User: The target is the cell envelope integrity protein TolA from an unclassified Mesorhizobium.

Target sequence: MKRAAGLCVIAGAILAGATCQSNAASLNTMDDVGAAIQACWTPPADAGNSTVTLSFSFKRNGTLIGPPRPAAINVTGDAKARQSFVDAAIAAVEDCLPLSFSPALAQGIAGNIFTLQFSSPKQ

Starting nanobody, numbered sequentially: QLQLVESGGGLVQPGGSLRLSCEASGFLSRLGVVGWYRQAPGKQRELVAFITRDGSTNYADSVKGRFTISRDNAKNTVYLQMNSLRPEDTAIYYCAKLSPRNVTLENTKVGYWGKGTPVTVSS

Predicted starting complex, target first:
Amino acid sequence: MKRAAGLCVIAGAILAGATCQSNAASLNTMDDVGAAIQACWTPPADAGNSTVTLSFSFKRNGTLIGPPRPAAINVTGDAKARQSFVDAAIAAVEDCLPLSFSPALAQGIAGNIFTLQFSSPKQ
Amino acid sequence: QLQLVESGGGLVQPGGSLRLSCEASGFLSRLGVVGWYRQAPGKQRELVAFITRDGSTNYADSVKGRFTISRDNAKNTVYLQMNSLRPEDTAIYYCAKLSPRNVTLENTKVGYWGKGTPVTVSS
């Protein structure tokens, strides 16, 4: 007989808001991965209409195989502004680590190259 | 590749103090959420404190009031100031990069571990 640790279910009732064994950070789809990383994104101030696209690959445990690499850079401003925007995007990916993948996602995502676009808000 | 390197451990008398440091090396530009764990001989590794990217802190009851976690983001370094040390604080201390999602003292996901730095509190 096996019991899930941290039971959240009580007979005839459902407890809302408990920090039960359900891990809300477990990601099931690539859209979930993109959303999780975007939640770590803070655009640099005064970036204008700027974007950067990064490419990167995951290990099954939700960490990176290597550093994220710029695939496209379209940043308003001088070279310093461009580098600052790129660095902020890389930091957003790194700050989010590790991600928690469902077992099925982990098998499908590991080792594949993925891209994600980081945008400043439109003015 | 990311590596975490702890330093500052050693032998200290009861009531003494030590300051541990955790530095990131490799490709990461910043650490994100960092926790200090400890593992005493024959015991499981336990989280004693963590600090978020923006500086919010949490402490296990066993160390609250005696330990202070802090960060210097310019140096990409996290510290654990340990005061009023007791023999039961004897352990190997590890820093770890944690997932920023749903982190609590009871529920964490570690992405990267340090090598550990031993602390011995003895007469």

All structures and binding effects here are predictions, not measurements. What happens on changing the binder's arginine 30 to isoleucine and serine 99 to glycine?

Model: The pair is predicted to diminish binding sharply. In the parent sequence, Arg30 in CDR1 forms a salt bridge with target Asp95, and Ser99 in CDR3 hydrogen-bonds to target Pro98's backbone. Neither replacement has a side chain capable of this, and no reliable pose emerges.

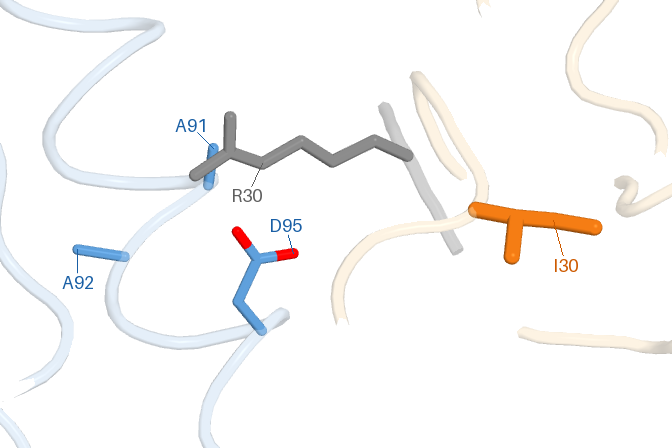
Arginine 30 (gray) to isoleucine (orange), overlaid on the parent pose near target Ala91 and Asp95 (blue). Throughout, dashed lines are the polar contacts of just the one model drawn; the text follows the consensus of the predictions, so the two can differ.

User: What about arginine 101 to proline?

Model: This is predicted to be very damaging. Arg101 in CDR3 hydrogen-bonds to target Cys96's backbone, whereas the variant cannot be placed with confidence. Proline may force an unsuitable shape on the loop.

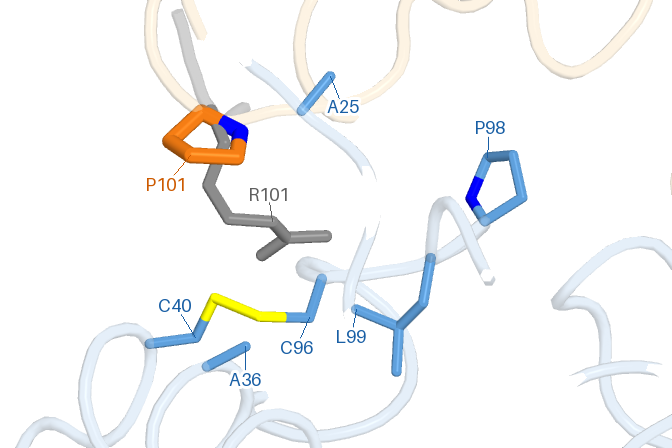
Arginine 101 to proline, near target Cys96 and Pro98.

User: And arginine 30 to tyrosine?

Model: It is a far poorer predicted binder, with no dependable pose. Arg30 rests against target Ala91 and pairs with Asp95, so this acidic site probably prefers a flexible, positive side chain to a neutral ring.

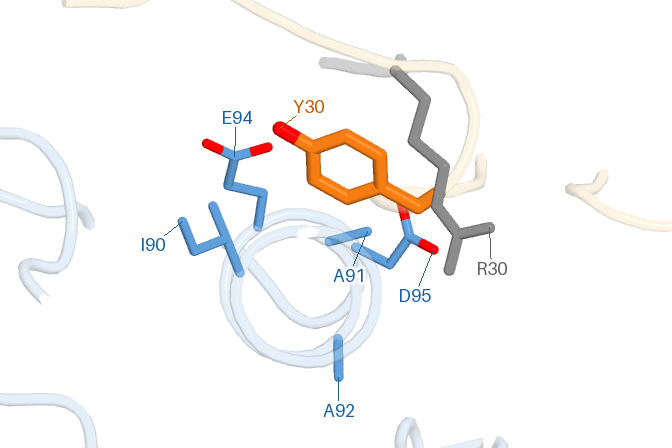
Arginine 30 to tyrosine, overlaid on the parent pose near target Ala91, Glu94 and Asp95.

User: How does asparagine 102 to valine fare?

Model: It is predicted to boost binding. Asn102 in CDR3 only grazes target Ala24 and Ala25, while valine packs against Asn23 and Ala24. That closer fit may outweigh a lost hydrogen bond from binder Lys97 to target Leu97. This variant becomes the parent sequence.

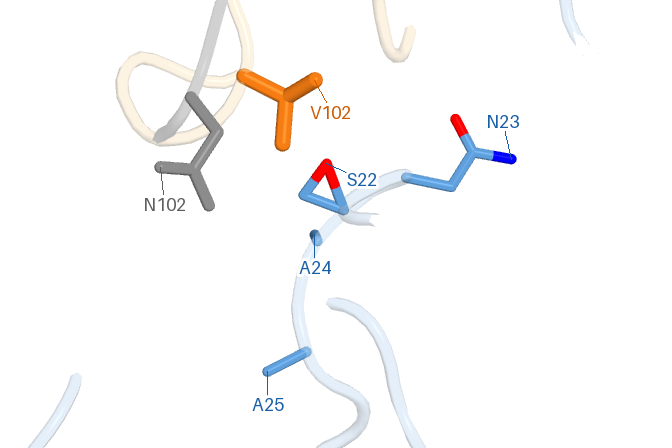
Asparagine 102 to valine, near target Asn23, Ala24 and Ala25.

User: What about arginine 30 to tryptophan with tyrosine 112 to threonine?

Model: Together they are predicted to destabilize the complex severely, leaving its pose uncertain. Tryptophan cannot keep the salt bridge to target Asp95. Threonine is probably too short to replace Tyr112 in CDR3, which lies against target Thr63 and Leu97 and hydrogen-bonds to Leu64's backbone.

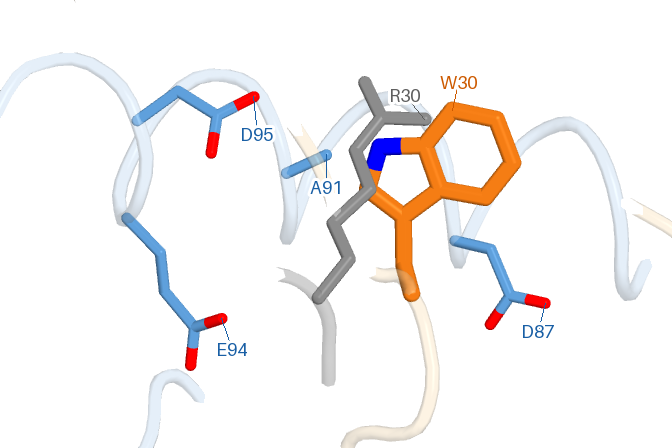
Arginine 30 to tryptophan, near target Ala91, Glu94 and Asp95.

User: And leucine 98 to valine with tyrosine 112 to alanine?

Model: This variant is a much poorer predicted binder. Binder position 98 only skims the target with either residue, but Ala112 loses the tyrosine's contacts. The pose shifts, and binder Ser29 and Arg30 lose hydrogen bonds to target Glu94, although Arg30 gains a salt bridge there. The missing ring is a plausible cause, but is not isolated.

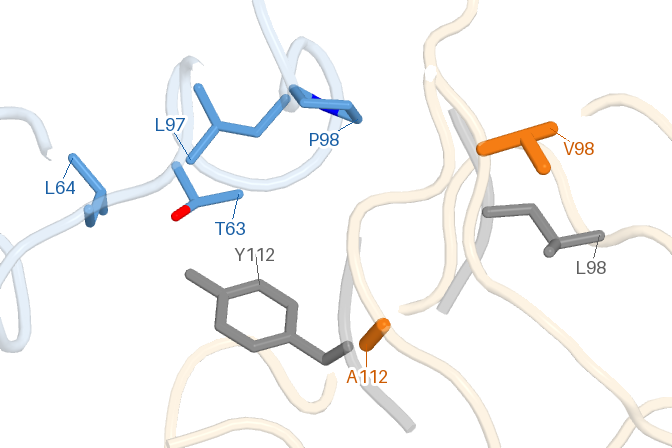
Leucine 98 to valine and tyrosine 112 to alanine, near target Thr63, Leu64, Leu97 and Pro98.

User: What does leucine 28 to alanine do?

Model: It is predicted to diminish binding greatly. Leu28 in CDR1 leans on target Glu94, and the variant has no trustworthy pose. A methyl group may be too small to maintain that packing or support the loop.

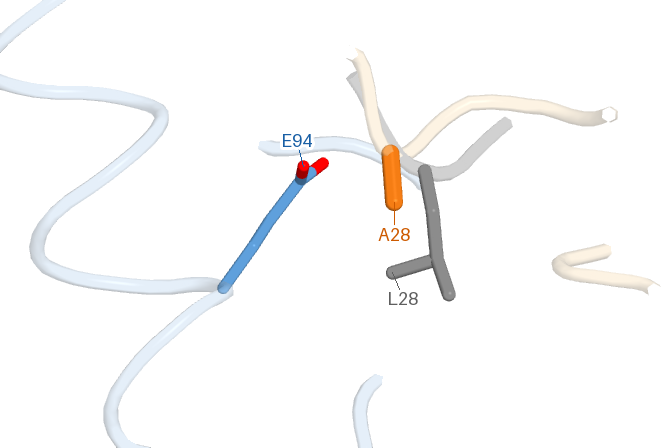
Leucine 28 to alanine, near target Glu94.

User: What about serine 29 to arginine with valine 102 to asparagine?

Model: The combination is predicted to be advantageous and becomes the parent sequence. Arg29 gives up serine's side-chain hydrogen bond to target Glu94 but keeps the backbone one, and reaches along the helix to pack against Ile90 and form a salt bridge with Asp87. Binder Asn102 merely brushes target Ala24. Since position 102 reverts, Arg29 alone accounts for the gain over the starting nanobody.

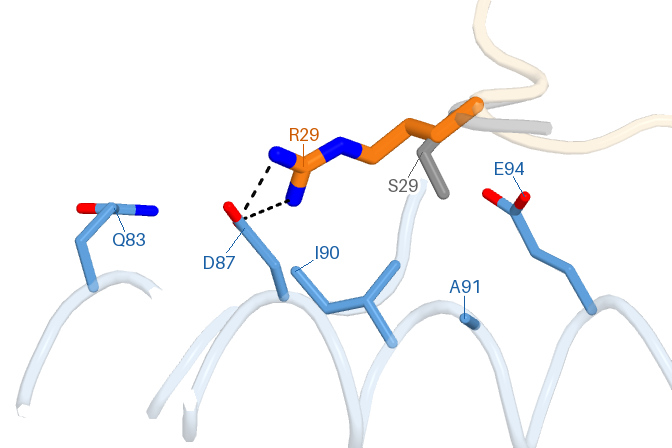
Serine 29 to arginine, near target Asp87, Ile90 and Glu94.

User: And phenylalanine 27 to tyrosine with valine 110 to methionine?

Model: These edits are predicted to be highly damaging. Tyr27 in CDR1 covers target Leu64, Gly66 and Pro67 as phenylalanine does, and Met110 in CDR3 sits closer to target Pro98 than valine. However, the pose moves, and binder Lys97 and Lys109 lose packing against target Leu97 and Pro98, respectively. Either edit could be responsible.

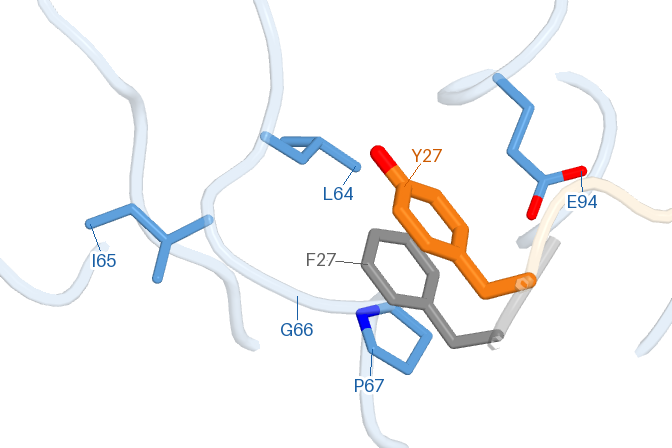
Phenylalanine 27 to tyrosine, near target Leu64, Gly66 and Pro67.

User: How about lysine 97 to tyrosine with tyrosine 112 to leucine?

Model: They are predicted to destabilize the complex greatly, and no clear pose remains. Binder Lys97 and Tyr112 hydrogen-bond to the target backbone at Glu94 and Leu64, respectively. Leucine has no hydroxyl, and tyrosine probably cannot mimic lysine's flexible reach.

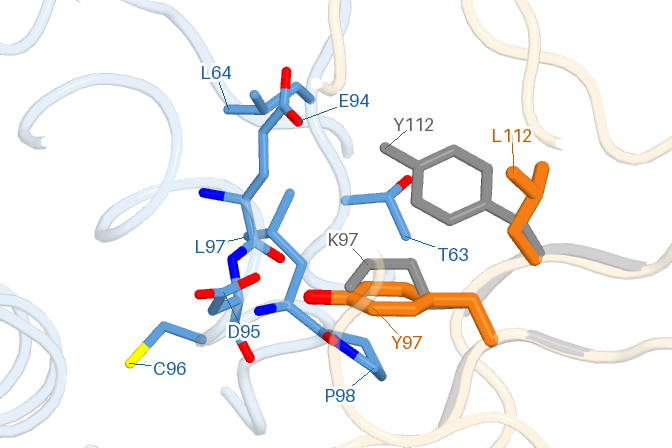
Lysine 97 to tyrosine and tyrosine 112 to leucine, overlaid on the parent pose near target Leu64, Glu94 and Leu97.

User: What about leucine 98 to isoleucine with serine 99 to isoleucine?

Model: The result is a far poorer predicted binder that cannot be reliably positioned. Binder Leu98 hardly meets the target, but Ser99 bonds to target Pro98's backbone. Replacing its hydroxyl with a branched hydrocarbon may be the larger problem, though the edits are not separated.

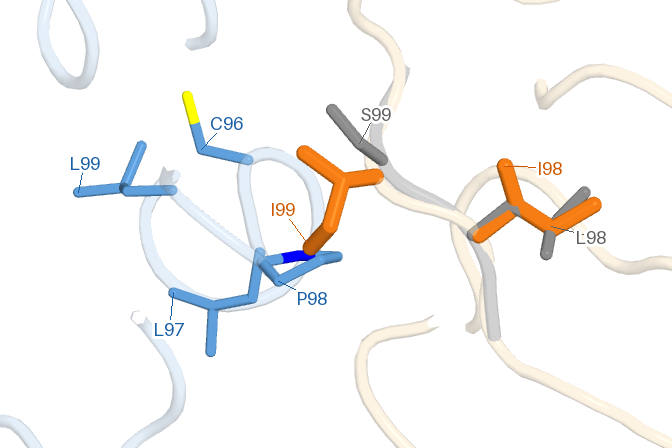
Leucine 98 and serine 99 to isoleucine, overlaid on the parent pose near target Leu97 and Pro98.

User: And arginine 29 to tyrosine?

Model: This is predicted to diminish binding steeply. Tyr29 still touches target Asp87 and Ile90, but loses the salt bridge and the backbone hydrogen bond to Glu94. Binder Phe27 also leaves its patch on the target. Packing alone seems a poor substitute for arginine's polar contacts.

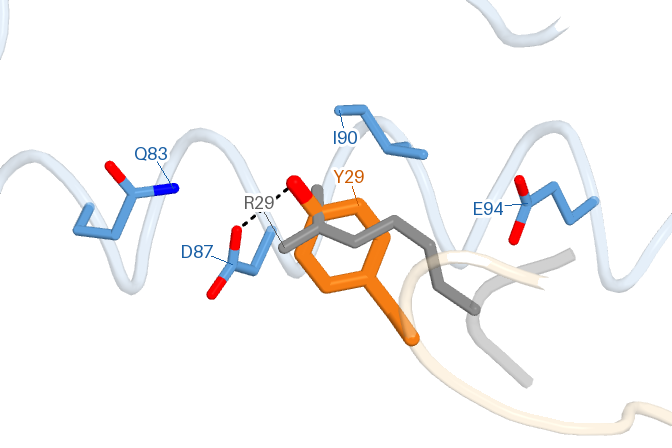
Arginine 29 to tyrosine, near target Asp87, Ile90 and Glu94.

User: What follows from threonine 104 to serine with leucine 105 to proline?

Model: The pair is predicted to be very damaging. Neither CDR3 position holds a lasting target contact before or after, so contacts do not explain the result. Proline might alter the loop's shape.

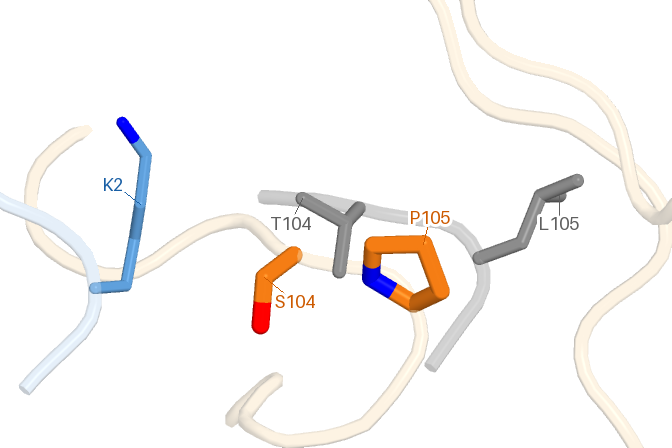
Threonine 104 to serine and leucine 105 to proline, with target Lys2.

User: What about phenylalanine 27 to tryptophan with arginine 101 to methionine?

Model: These are predicted to stabilize the complex, and both enter the parent sequence. Trp27 lays a broader ring over the same target residues, Leu64, Gly66 and Pro67. Met101 trades arginine's hydrogen bonds to the target backbone at Cys96 and Pro98 for packing against target Leu27. Better nonpolar contact may explain the gain, but neither edit can be credited alone.

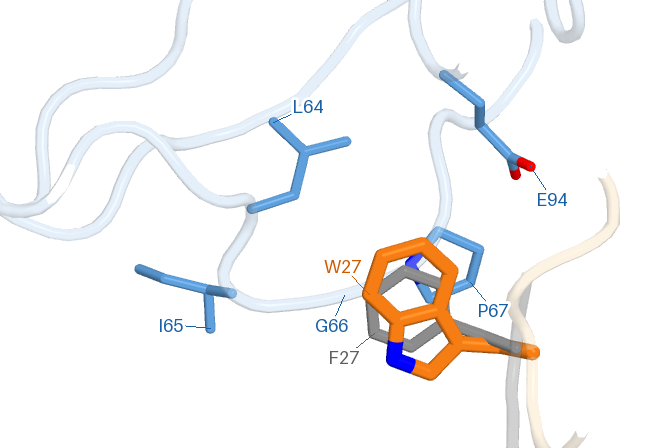
Phenylalanine 27 to tryptophan, near target Leu64, Gly66 and Pro67.

User: And leucine 28 to phenylalanine with leucine 98 to valine?

Model: This is a much poorer predicted binder. Phe28 still meets target Glu94, and binder position 98 stays peripheral. Binder Arg30 loses packing against target Glu94 and Asp95 while Arg29 gains some against Glu94. These modest changes do not fully explain so large a drop.

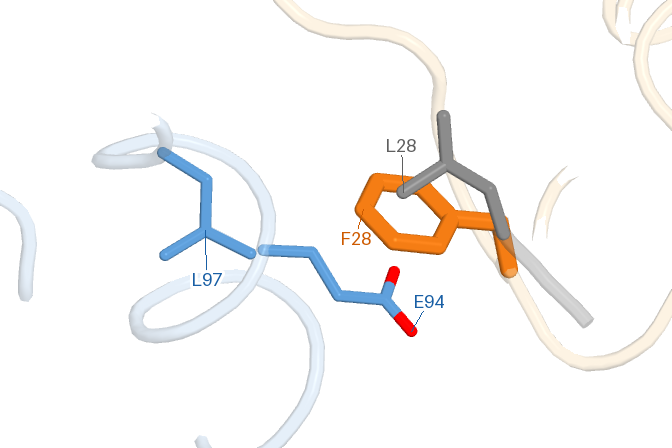
Leucine 28 to phenylalanine, near target Glu94 and Leu97.

User: How does serine 99 to tyrosine fare?

Model: It is predicted to destabilize the complex severely, with no convincing pose. Serine fits against target Pro98 while bonding to its backbone. Tyrosine also has a hydroxyl, but probably holds it too far out and crowds the site.

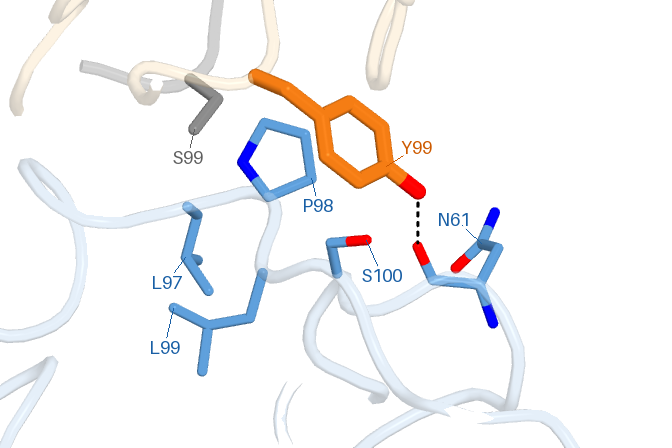
Serine 99 to tyrosine, near target Leu97, Pro98 and Leu99.

User: What about proline 100 to valine with glycine 111 to serine?

Model: These CDR3 edits are predicted to diminish binding substantially. Binder Pro100 rests on target Cys96, whereas valine contacts Cys40 and Asp95, with a backbone hydrogen bond to the latter. Ser111 adds packing against target Leu97 that glycine lacks. Yet the pose shifts, and binder Arg29 and Arg30 lose their backbone hydrogen bonds to target Glu94, which may outweigh those additions.

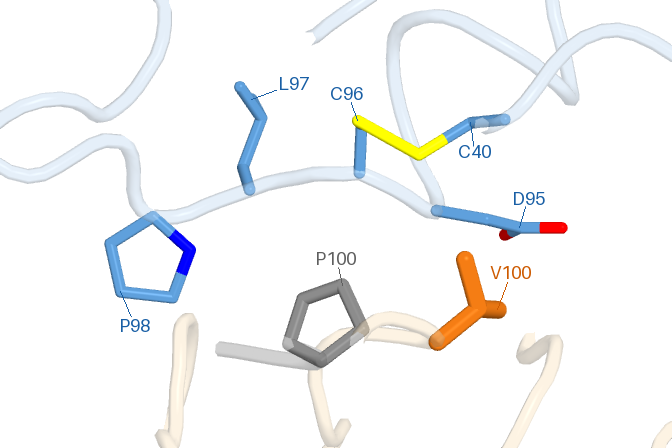
Proline 100 to valine, near target Cys40, Asp95 and Cys96.

User: Which design is best overall?

Model: The variant combining phenylalanine 27 to tryptophan, serine 29 to arginine and arginine 101 to methionine. It is a far better predicted binder than the starting nanobody, with a confidently modelled interface.

Final sequence: QLQLVESGGGLVQPGGSLRLSCEASGWLRRLGVVGWYRQAPGKQRELVAFITRDGSTNYADSVKGRFTISRDNAKNTVYLQMNSLRPEDTAIYYCAKLSPMNVTLENTKVGYWGKGTPVTVSS

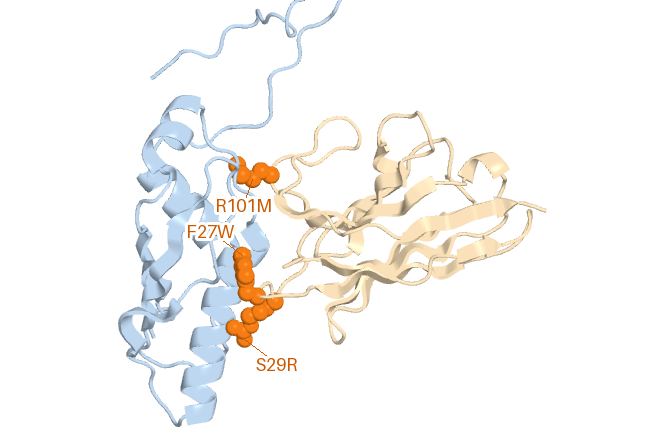
The final complex, with the target pale blue, the binder pale orange and side chains that differ from the start as orange spheres.

User: What does this target want from a binder?

Model: The predictions favor long, positive side chains facing the target's acidic helix: binder Arg29 pairs with Asp87, while Arg30 and CDR2's Arg53 pair with Asp95. Nearby, they favor leucine at binder position 28 and a largely nonpolar aromatic at 27, covering target Leu64, Gly66 and Pro67.

In CDR3, they favor hydrogen-bond donors sized to reach the target's backbone: Lys97, the small Ser99, Lys109 and Tyr112. Binder Pro100 and Met101 supply nonpolar packing, though methionine is supported only alongside Trp27.

They disfavor neutral replacements for binder Arg30, tyrosine at 29 or 99, alanine at 28 and proline at 101. Every paired edit replacing Tyr112 also fares badly, as do variants that gain contacts while displacing the pose.